The target is a DUF551 domain-containing protein from Hallerella succinigenes, possibly just one domain of it.

Target sequence: MKHETRNIADLSRIPTCSEFARLKQELESLRAKLPKWHRCDEPDDDGFVDLPPESGCYFAQYETTWADGVTKSYCDSLEFDEDACDWPQLTNHCRVIQWCENPTPPEE

Starting antibody Fv, numbered sequentially along each chain: VH: QVQLQQSGPELVRPGVSVKISCKGSGYNVLYTGMHWVKQSHAESLEWIGVIEFYGETANYNQKFKDKATMTVDISSSTAYLELARLTSEDSAIYYCARLDRKIRGMAYWGQGTLVTVSS VL: DIVMTQTPKFLLVSAGDKVTITCKASQSIDDKLTWYQQKPGQSPKLLIYYASNRHTGVPDRFTGSGYGTDFTFTISTVQAEDLAVYFCQQSYTLPRTFGGGTKVEIK

A model of the two together, with the target as the first chain:
């Protein structure tokens, strides 16, 4: 694709139509790199929630209800056990609300 | 190991209610639903419904909507099926079952609870 | 409700025979069909999922096929221990529905 290189007397003020299209494509590309969060609190018709497909380590938001009845939210990297359908590091008083794949390290 | 342990047989008179239990172990009940199935005779399986544990949200087969009430107790990992105003037509074996998440079929069944309504 | 019509209702066969059971859905259910075996006095056991896949530990004499409305379950060489009632079940929509069952007896 040939880049337009005409003399620029202030094109930075008003982007061209092709500059808008390029910026939109860049934004969509950057959005695709963000982790996709999966909710574990919206069961389907069979009562299943969206859990990780495989055992592994995932970034998760979870809730804990403390003795005073207050519920607090936390985020951490948690192990998921696909056979148990469970997050073995959490106690019975916790529940995972959502999770995502760990981010891919930046490219060099 | 996933296990579903149901309460023992019930012999009851017509017109009363019965509540049977199903305790899940070997998995976290919060993230899967518990299904209930009625077997009136050897060649009759009927899906009663499914209940999820967190919000106690249930999907009932309309046939059982006025007969059956599904509830759960998260702290004990136990699902319950209550059958109201029993008649002889309610005499059956009642199973709890859990789907395998990947195959979406009832891979795990309780041992069944026989309910006998005697007149 | 999706009606699952299962045929035949009863089979009396000899060991070594081929058993064929048909399940027809009242509308397309894609491949969302499961086959169960229930031996006398036992809970149902899942044999085949998504119409054609054997569950872990299920012998290869048990096979399933079909897509849409017409499904077939086959025992290629029936064994004495295959005496059971067999059920199909759709998981395409609520309510989940079962076929009427096929009782297989061995001479």
């Amino acid at each position: 694709m040939k880049h337009e290189t005409r003399n620029i007397a202030d094109l930075s003020r008003i982007p061209t139509c092709s500059e808008f299209a390029r910026l939109k494509q860049e934004l969509e590309s950057l959005r695709a790199k963000l982790p996709k969060w999966h909710r574990c609190d919206e069961p389907d018709d069979d009562g299943f929630v969206d859990l990780p497909p495989e055992s592994g380590c995932y970034f998760a938001q979870y809730e804990t209800t403390w003795a005073d009845g207050v519920t607090k939210s936390y985020c951490d990297s948690l192990e998921f056990d696909e056979d148990a359908c469970d997050w073995p590091q959490l106690t019975n008083h916790c529940r995972v609300i959502q999770w995502c794949e760990n981010p891919t390290p930046p490219e060099e | 190991q996933v296990q579903l342990q149901q309460s023992g047989p019930e012999l009851v008179r017509p017109g009363v209610s019965v509540k049977i239990s199903c305790k899940g172990s070997g998995y976290n009940v919060l993230y899967t639903g518990m299904h209930w199935v009625k077997q009136s005779h050897a060649e009759s399986l009927e899906w009663i419904g499914v209940i999820e544990f967190y919000g106690e949200t249930a999907n009932y087969n309309q046939k059982f909507k006025d007969k059956a009430t599904m509830t759960v107790d998260i702290s004990s990992s136990t699902a319950y099926l209550e059958l109201a105003r029993l008649t002889s037509e309610d005499s059956a074996i009642y199973y709890c079952a859990r789907l395998d998440r990947k195959i979406r079929g009832m891979a795990y069944w309780g041992q069944g609870t026989l309910v006998t309504v005697s007149s | 409700d999706i009606v699952m019509t299962q045929t035949p209702k009863f089979l009396l066969v000899s060991a070594g025979d081929k058993v064929t059971i048909t399940c027809k859905a009242s509308q397309s259910i894609d491949d969302k069909l499961t086959w169960y075996q229930q031996k006398p006095g036992q809970s149902p056991k899942l044999l085949i999922y998504y119409a054609s896949n054997r569950h872990t530990g299920v012998p290869d004499r048990f096979t399933g096929s079909g897509y849409g409305t017409d499904f077939t379950f086959t025992i290629s060489t029936v064994q004495a221990e295959d005496l059971a009632v067999y059920f199909c079940q759709q998981s395409y929509t609520l309510p989940r529905t079962f076929g009427g069952g096929t009782k297989v007896e061995i001479k």

All structures and binding effects described here are computed predictions, not measurements.

## Variant 1: heavy R104G/light L94I

Swapping in heavy R104G/light L94I is predicted to weaken binding. In the parent, here the starting design, heavy R104 in CDR-H3 forms salt bridges with the target's D44 and D46 and rests against F48. Light L94 in CDR-L3 touches the target's D45.

The variant cannot be placed reliably on the target, so its contacts are unknown. Stripping an arginine from an acidic loop looks more costly than exchanging leucine for its isomer, but the pair does not separate the two effects. Neither mutation is kept.

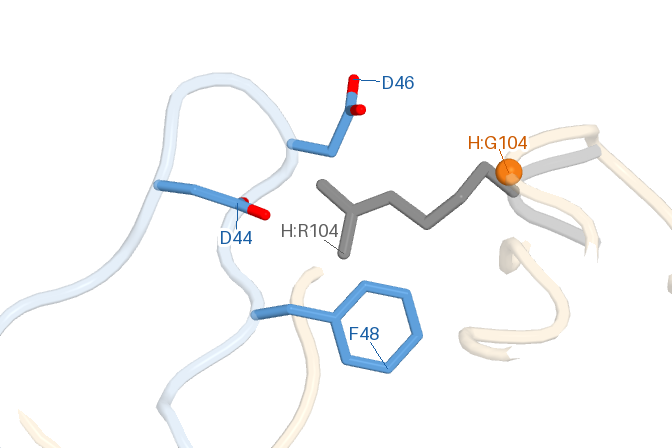
Heavy R104G near the target's D44, D46 and F48, with the old side chain in gray, the new one in orange and target residues in blue. Dashes in these pictures mark polar contacts in a single prediction; only those that persist from model to model count as bonds in the text.

## Variant 2: heavy N59R

Heavy N59R comes out equivalent to the parent in predicted binding. Heavy N59, in CDR-H2, hydrogen-bonds to the backbone of the target's D45. Arginine might seem a natural partner for this run of aspartates, but it brings no evident benefit, and the modelled pose is too uncertain to show what it does. The parent keeps its asparagine.

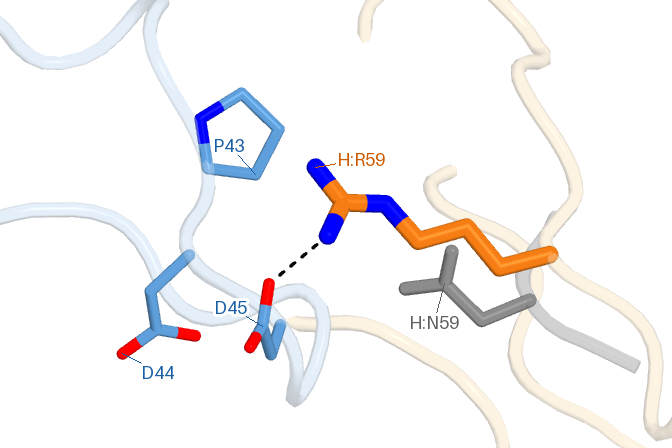
Heavy N59R with the target's P43, D44 and D45.

## Variant 3: heavy L99Q/light L94R

The heavy L99Q/light L94R variant probably binds worse, according to the model. In the parent, heavy L99 in CDR-H3 lies against the target's D46 and F48, and light L94 against D45.

Both mutations replace a hydrophobic side chain with a polar one. Glutamine may be a poorer neighbor for the F48 ring, or arginine may fit badly at light 94, but there is no dependable pose to decide the matter. Both are dropped.

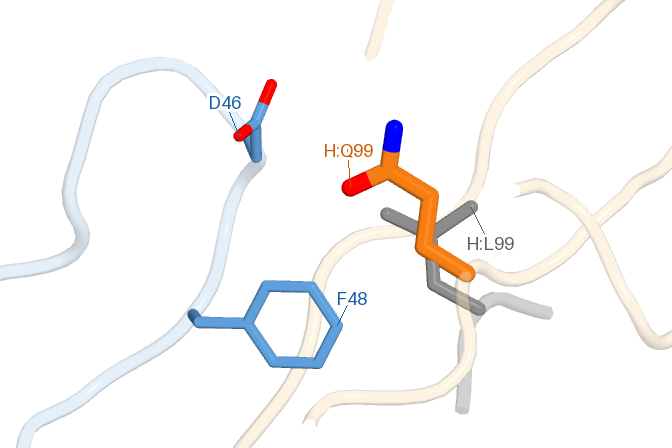
Heavy L99Q with the target's D46 and F48.

## Variant 4: heavy Y31I

Calculations indicate that heavy Y31I disfavors complex formation. The parent's tyrosine, in CDR-H1, sits among the target's C40, V49, L51 and W87 and hydrogen-bonds to the backbone of V96.

Isoleucine is hydrophobic too, but it is shorter and has neither a flat ring nor a hydroxyl. Although the variant's pose is unresolved, the likely lesson is that this patch needs tyrosine's reach, its hydrogen bond, or both. Heavy Y31 stays.

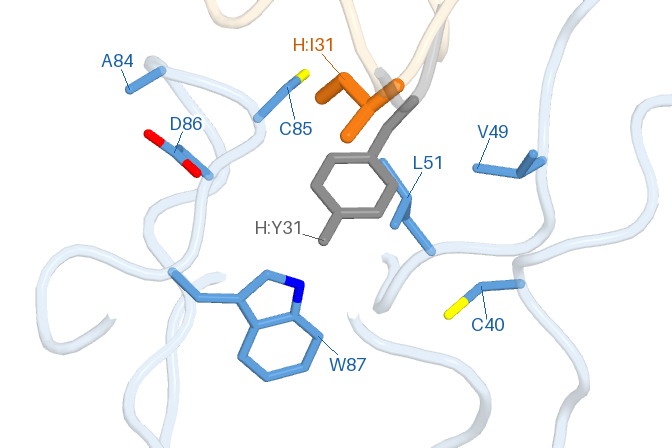
Heavy Y31I with the target's C40, V49, L51, A84, C85, D86 and W87.

## Variant 5: heavy E52F

Swapping in heavy E52F is expected to make a stronger binder. The glutamate, in CDR-H2, touches the target's P43 and G47 without forming a salt bridge. Phenylalanine keeps both contacts and also reaches D41 and V49.

The ring plausibly suits the nonpolar faces of proline and valine, and the mutation removes a negative charge from beside an acidic loop. The gain comes despite losses elsewhere: heavy Y31 leaves the target's V49, heavy T32 leaves F48, and heavy K102 loses its hydrogen bond to the P53 backbone. This variant becomes the parent.

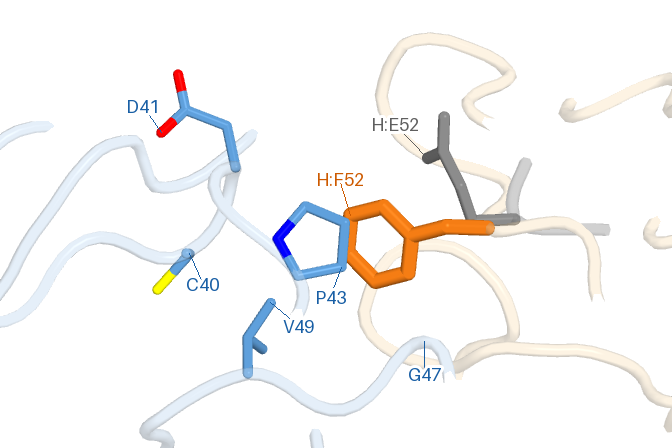
Heavy E52F with the target's C40, D41, P43, G47 and V49.

## Variant 6: heavy G33E

Against the new parent, heavy G33E is computed to be roughly equivalent. Heavy G33, in CDR-H1, makes a backbone-to-backbone hydrogen bond with the target's G47, whereas the glutamate only rests against that residue. Heavy H35 also loses its hydrogen bond to the target's D46 backbone, while heavy T32 picks up C85.

The new packing may offset the lost bonds. The position can evidently take a side chain, but this one offers no advantage and is not carried forward.

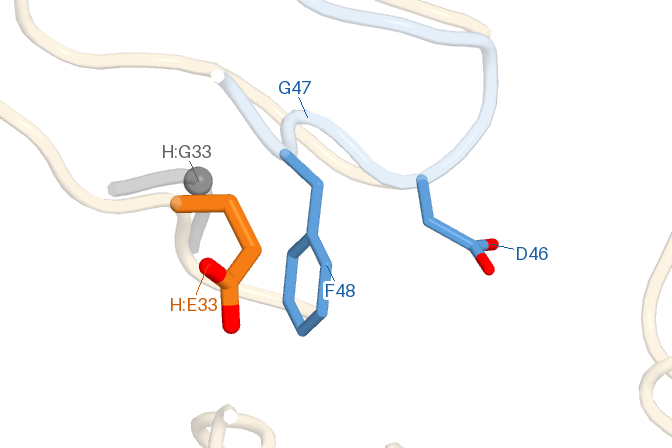
Heavy G33E with the target's D46, G47 and F48.

## Variant 7: heavy T32F/Y54F

The heavy T32F/Y54F variant probably binds better, going by the prediction. Heavy T32 in CDR-H1 only grazes the target's G47, while phenylalanine there reaches L51 and C85. At heavy 54 in CDR-H2, phenylalanine keeps the tyrosine's contacts with the target's C40, D41 and R95 and adds I97.

CDR-H3 adjusts as well. Heavy R101 gains a salt bridge with the target's E82, and both heavy R101 and K102 gain hydrogen bonds to the P53 backbone. Meanwhile, heavy Y27 loses its packing with the target's A84, heavy L99 with D46, and heavy R101 with F48.

Covering a hydrophobic patch with a ring at heavy 32 is an appealing explanation, though either mutation could contribute. Both enter the parent.

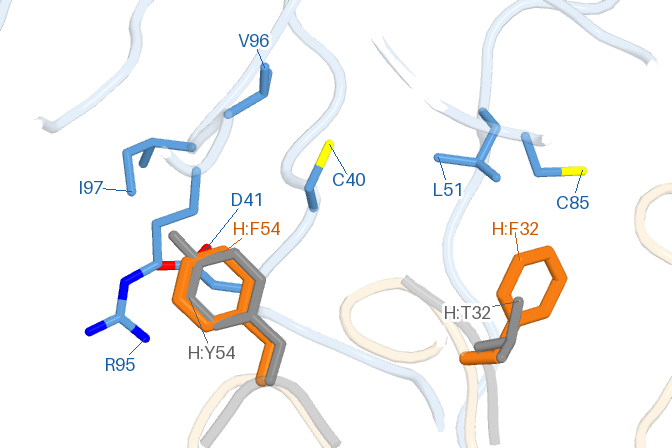
Heavy T32F/Y54F with the target's C40, D41, L51, C85, R95, V96 and I97.

## Variant 8: heavy V50K

Calculations suggest that heavy V50K works against complex formation. The valine, in CDR-H2, sits against the target's D46. Lysine touches D46 and G47 but makes no salt bridge. Heavy L99 regains contact with the target's D46, yet heavy N59 loses its hydrogen bond to D45 and heavy R101 its salt bridge with E82.

A long, charged side chain may be crowded here, giving up water without finding a partner. A nearby aspartate is not enough to make lysine useful, and the valine stays.

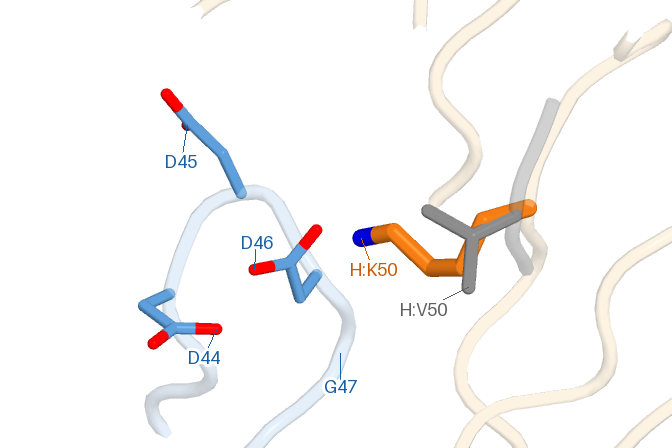
Heavy V50K with the target's D44, D45, D46 and G47.

## Variant 9: heavy Y31F/R101L

Swapping in heavy Y31F/R101L is predicted to leave a much weaker binder. In the parent, heavy Y31 contacts the target's C40, L51, W87 and V96 and hydrogen-bonds to the V96 backbone. Heavy R101 bonds to the backbone of the target's P52 and P53, pairs with E82 and touches C85.

The variant yields no trustworthy pose. Phenylalanine lacks the hydroxyl and leucine has no polar group, so polar anchors may be lost at two sites at once. How the damage divides between them is unknown, and neither mutation is kept.

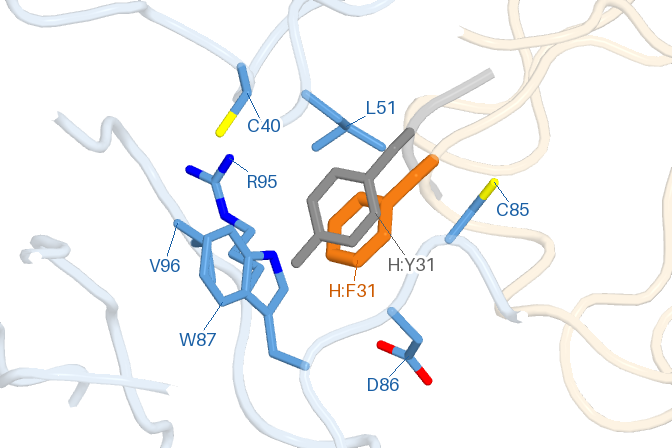
Heavy Y31F with the target's C40, L51, C85, D86, W87, R95 and V96.

## Variant 10: heavy F54Y/G55N

Compared with the parent, heavy F54Y/G55N is stronger in predicted binding. The restored tyrosine still touches the target's C40, D41 and R95, trades I97 for V96, and hydrogen-bonds to R95 and the V96 backbone. Heavy G55 has no lasting contact, whereas asparagine bonds to the backbone of the target's D41. Heavy N59 also settles against the target's D45, while heavy L99 stops packing against F48 and heavy R104 against D46.

The added hydrogen bonds probably secure this end of CDR-H2, though the credit belongs to the pair. Both mutations carry forward, so heavy 54 returns to its starting residue while heavy F32 remains.

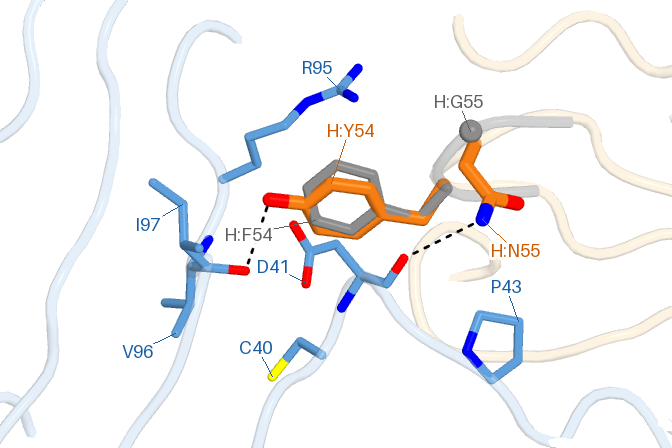
Heavy F54Y/G55N with the target's C40, D41, P43, R95, V96 and I97.

## Variant 11: heavy Y27I/G33K

The heavy Y27I/G33K variant probably binds far worse, the model says. In the parent, heavy Y27 only brushes the target's A84 and C85, and heavy G33 makes its backbone hydrogen bond with G47.

The model cannot settle on a pose for the variant. Since glutamate is tolerated at heavy 33, simply losing glycine is an inadequate explanation. Lysine in particular may fit poorly, or heavy Y27 may help shape CDR-H1 from within. The parent is unchanged.

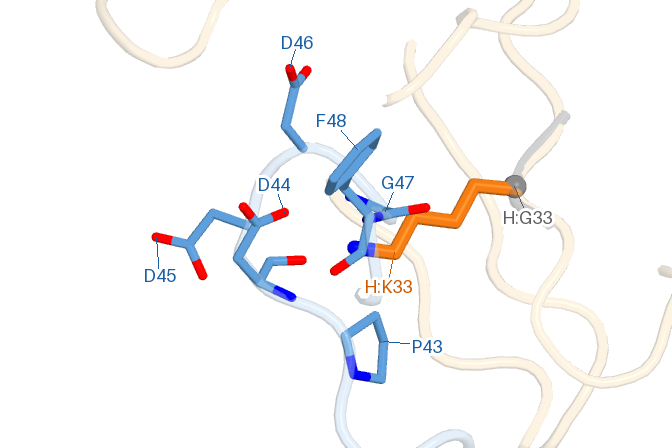
Heavy G33K, with the variant laid onto the parent's pose, beside the target's P43, D44, D45, D46, G47 and F48.

## Variant 12: heavy R101Q

Calculations indicate that heavy R101Q is about neutral toward complex formation. Glutamine keeps the hydrogen bond to the target's P52 backbone and the contact with C85, but gives up the P53 hydrogen bond and the E82 salt bridge.

The charge therefore seems dispensable, perhaps because that salt bridge competes with water. This also suggests that the large drop in variant 9 has other causes, such as losing the heavy Y31 hydroxyl or all side-chain hydrogen bonding at heavy 101. The arginine stays.

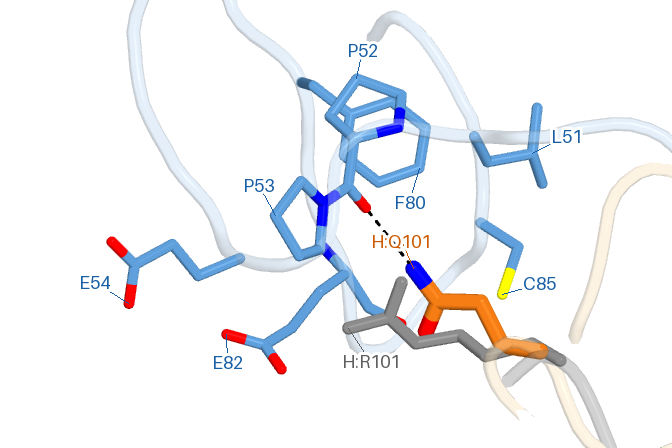
Heavy R101Q with the target's L51, P52, P53, E54, F80, E82 and C85.

## Variant 13: heavy F52M/N59E

Swapping in heavy F52M/N59E is expected to weaken binding greatly. Methionine keeps the ring's contacts with the target's P43 and G47 but misses V49. Glutamate still touches the target's D45 but loses the hydrogen bond to its backbone. Heavy N55 loses its bond to the target's D41, and heavy R101 its salt bridge with E82. Light R96 gains a salt bridge with the target's D45 and heavy L99 touches D46, evidently without making up the difference.

Poorer packing at heavy 52 and repulsion between heavy E59 and the aspartates are both plausible causes. Both mutations are dropped.

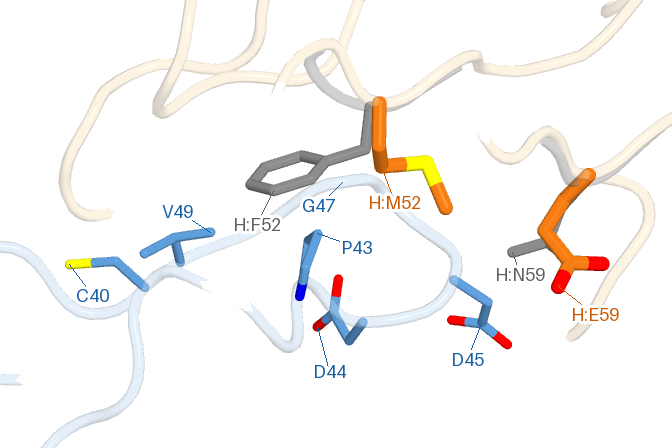
Heavy F52M/N59E with the target's C40, P43, D44, D45, G47 and V49.

## Variant 14: heavy V29T/light L94G

Heavy V29T/light L94G is computed to bind more strongly than the parent. Neither valine nor threonine at heavy 29, in CDR-H1, has a persistent target contact, and glycine at light 94 gives up the leucine's contact with the target's D45.

The contacts do not explain the gain, which might come from subtle changes in loop shape. It does suggest that a side chain at light 94 is not essential. Both mutations join the parent.

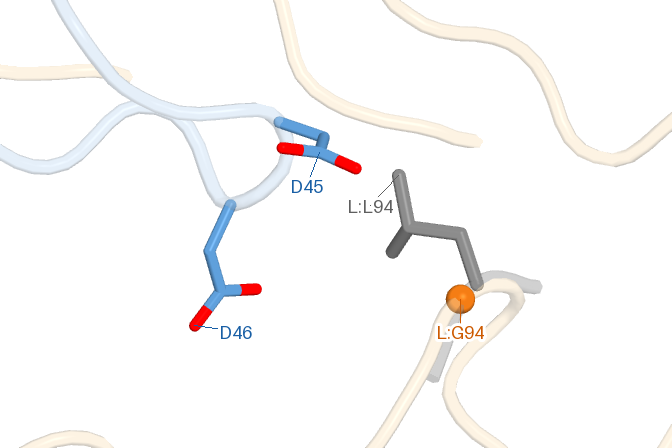
Light L94G with the target's D45 and D46.

## Variant 15: heavy Y54V

The heavy Y54V variant probably binds much worse, by the model's estimate. Valine keeps the contacts with the target's D41 and R95, including the hydrogen bond from its own backbone to R95. It loses C40, V96 and the hydrogen bond to the V96 backbone.

Elsewhere, heavy N28 loses its backbone bond with the target's A84, heavy F32 leaves L51, and heavy V50 leaves G47. New contacts from heavy N55 to the target's P43, and from heavy L99 to D46 and F48, do not compensate. Both tyrosine and phenylalanine span this site, so valine is probably too short. The tyrosine stays.

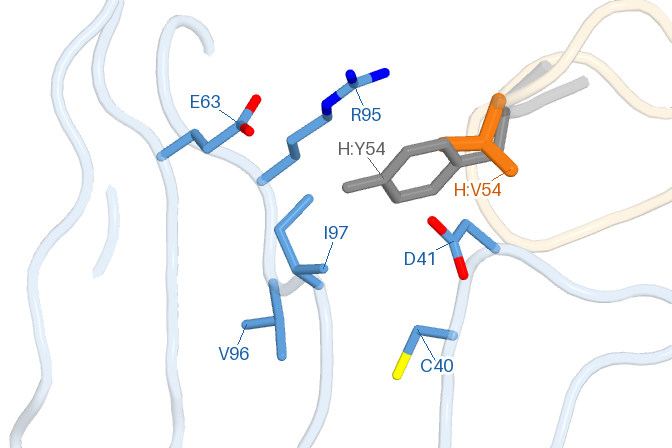
Heavy Y54V with the target's C40, D41, E63, R95, V96 and I97.

## The resulting design

The best design overall is variant 14, which differs from the start by heavy V29T/T32F/E52F/G55N and light L94G. Its predicted binding is far stronger than the starting design's, and its interface is modelled with confidence.

Final sequence: VH: QVQLQQSGPELVRPGVSVKISCKGSGYNTLYFGMHWVKQSHAESLEWIGVIFFYNETANYNQKFKDKATMTVDISSSTAYLELARLTSEDSAIYYCARLDRKIRGMAYWGQGTLVTVSS VL: DIVMTQTPKFLLVSAGDKVTITCKASQSIDDKLTWYQQKPGQSPKLLIYYASNRHTGVPDRFTGSGYGTDFTFTISTVQAEDLAVYFCQQSYTGPRTFGGGTKVEIK

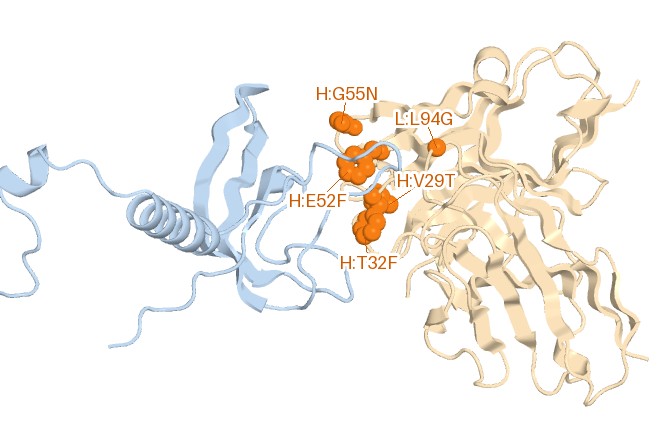
The whole final complex, with the target in pale blue, the binder in pale orange and the side chains that differ from the start as orange spheres.

## What this target wants

The predictions favor aromatic heavy-chain residues over the target's hydrophobic patches. The best-supported are tyrosine at heavy 31, against the target's C40, L51, W87 and V96; phenylalanine at heavy 52, against P43, G47 and V49; and a ring at heavy 54, beside C40, D41 and R95. Phenylalanine at heavy 32 covers the target's L51 and C85, though it is never tested alone.

Around these rings, the modelled interface relies on hydrogen bonds to the target's backbone. Both tyrosines bond to V96, and heavy N28, G33, H35, N55 and N59 bond to A84, G47, D46, D41 and D45 respectively. Heavy R101 and K102 engage the target's P52 and P53, with glutamine serving about as well at heavy 101.

Positive charge appears useful where it can actually pair, as heavy R104 does with the target's D44 and D46, and light R96 with D46. Adding more near that loop brings no predicted gain in any variant tried. The predictions argue against shrinking heavy 31 or 54 to a branched aliphatic residue or putting lysine at heavy 50. Less certainly, because these mutations come only in pairs, they also disfavor removing heavy R104 or placing glutamate at heavy 59.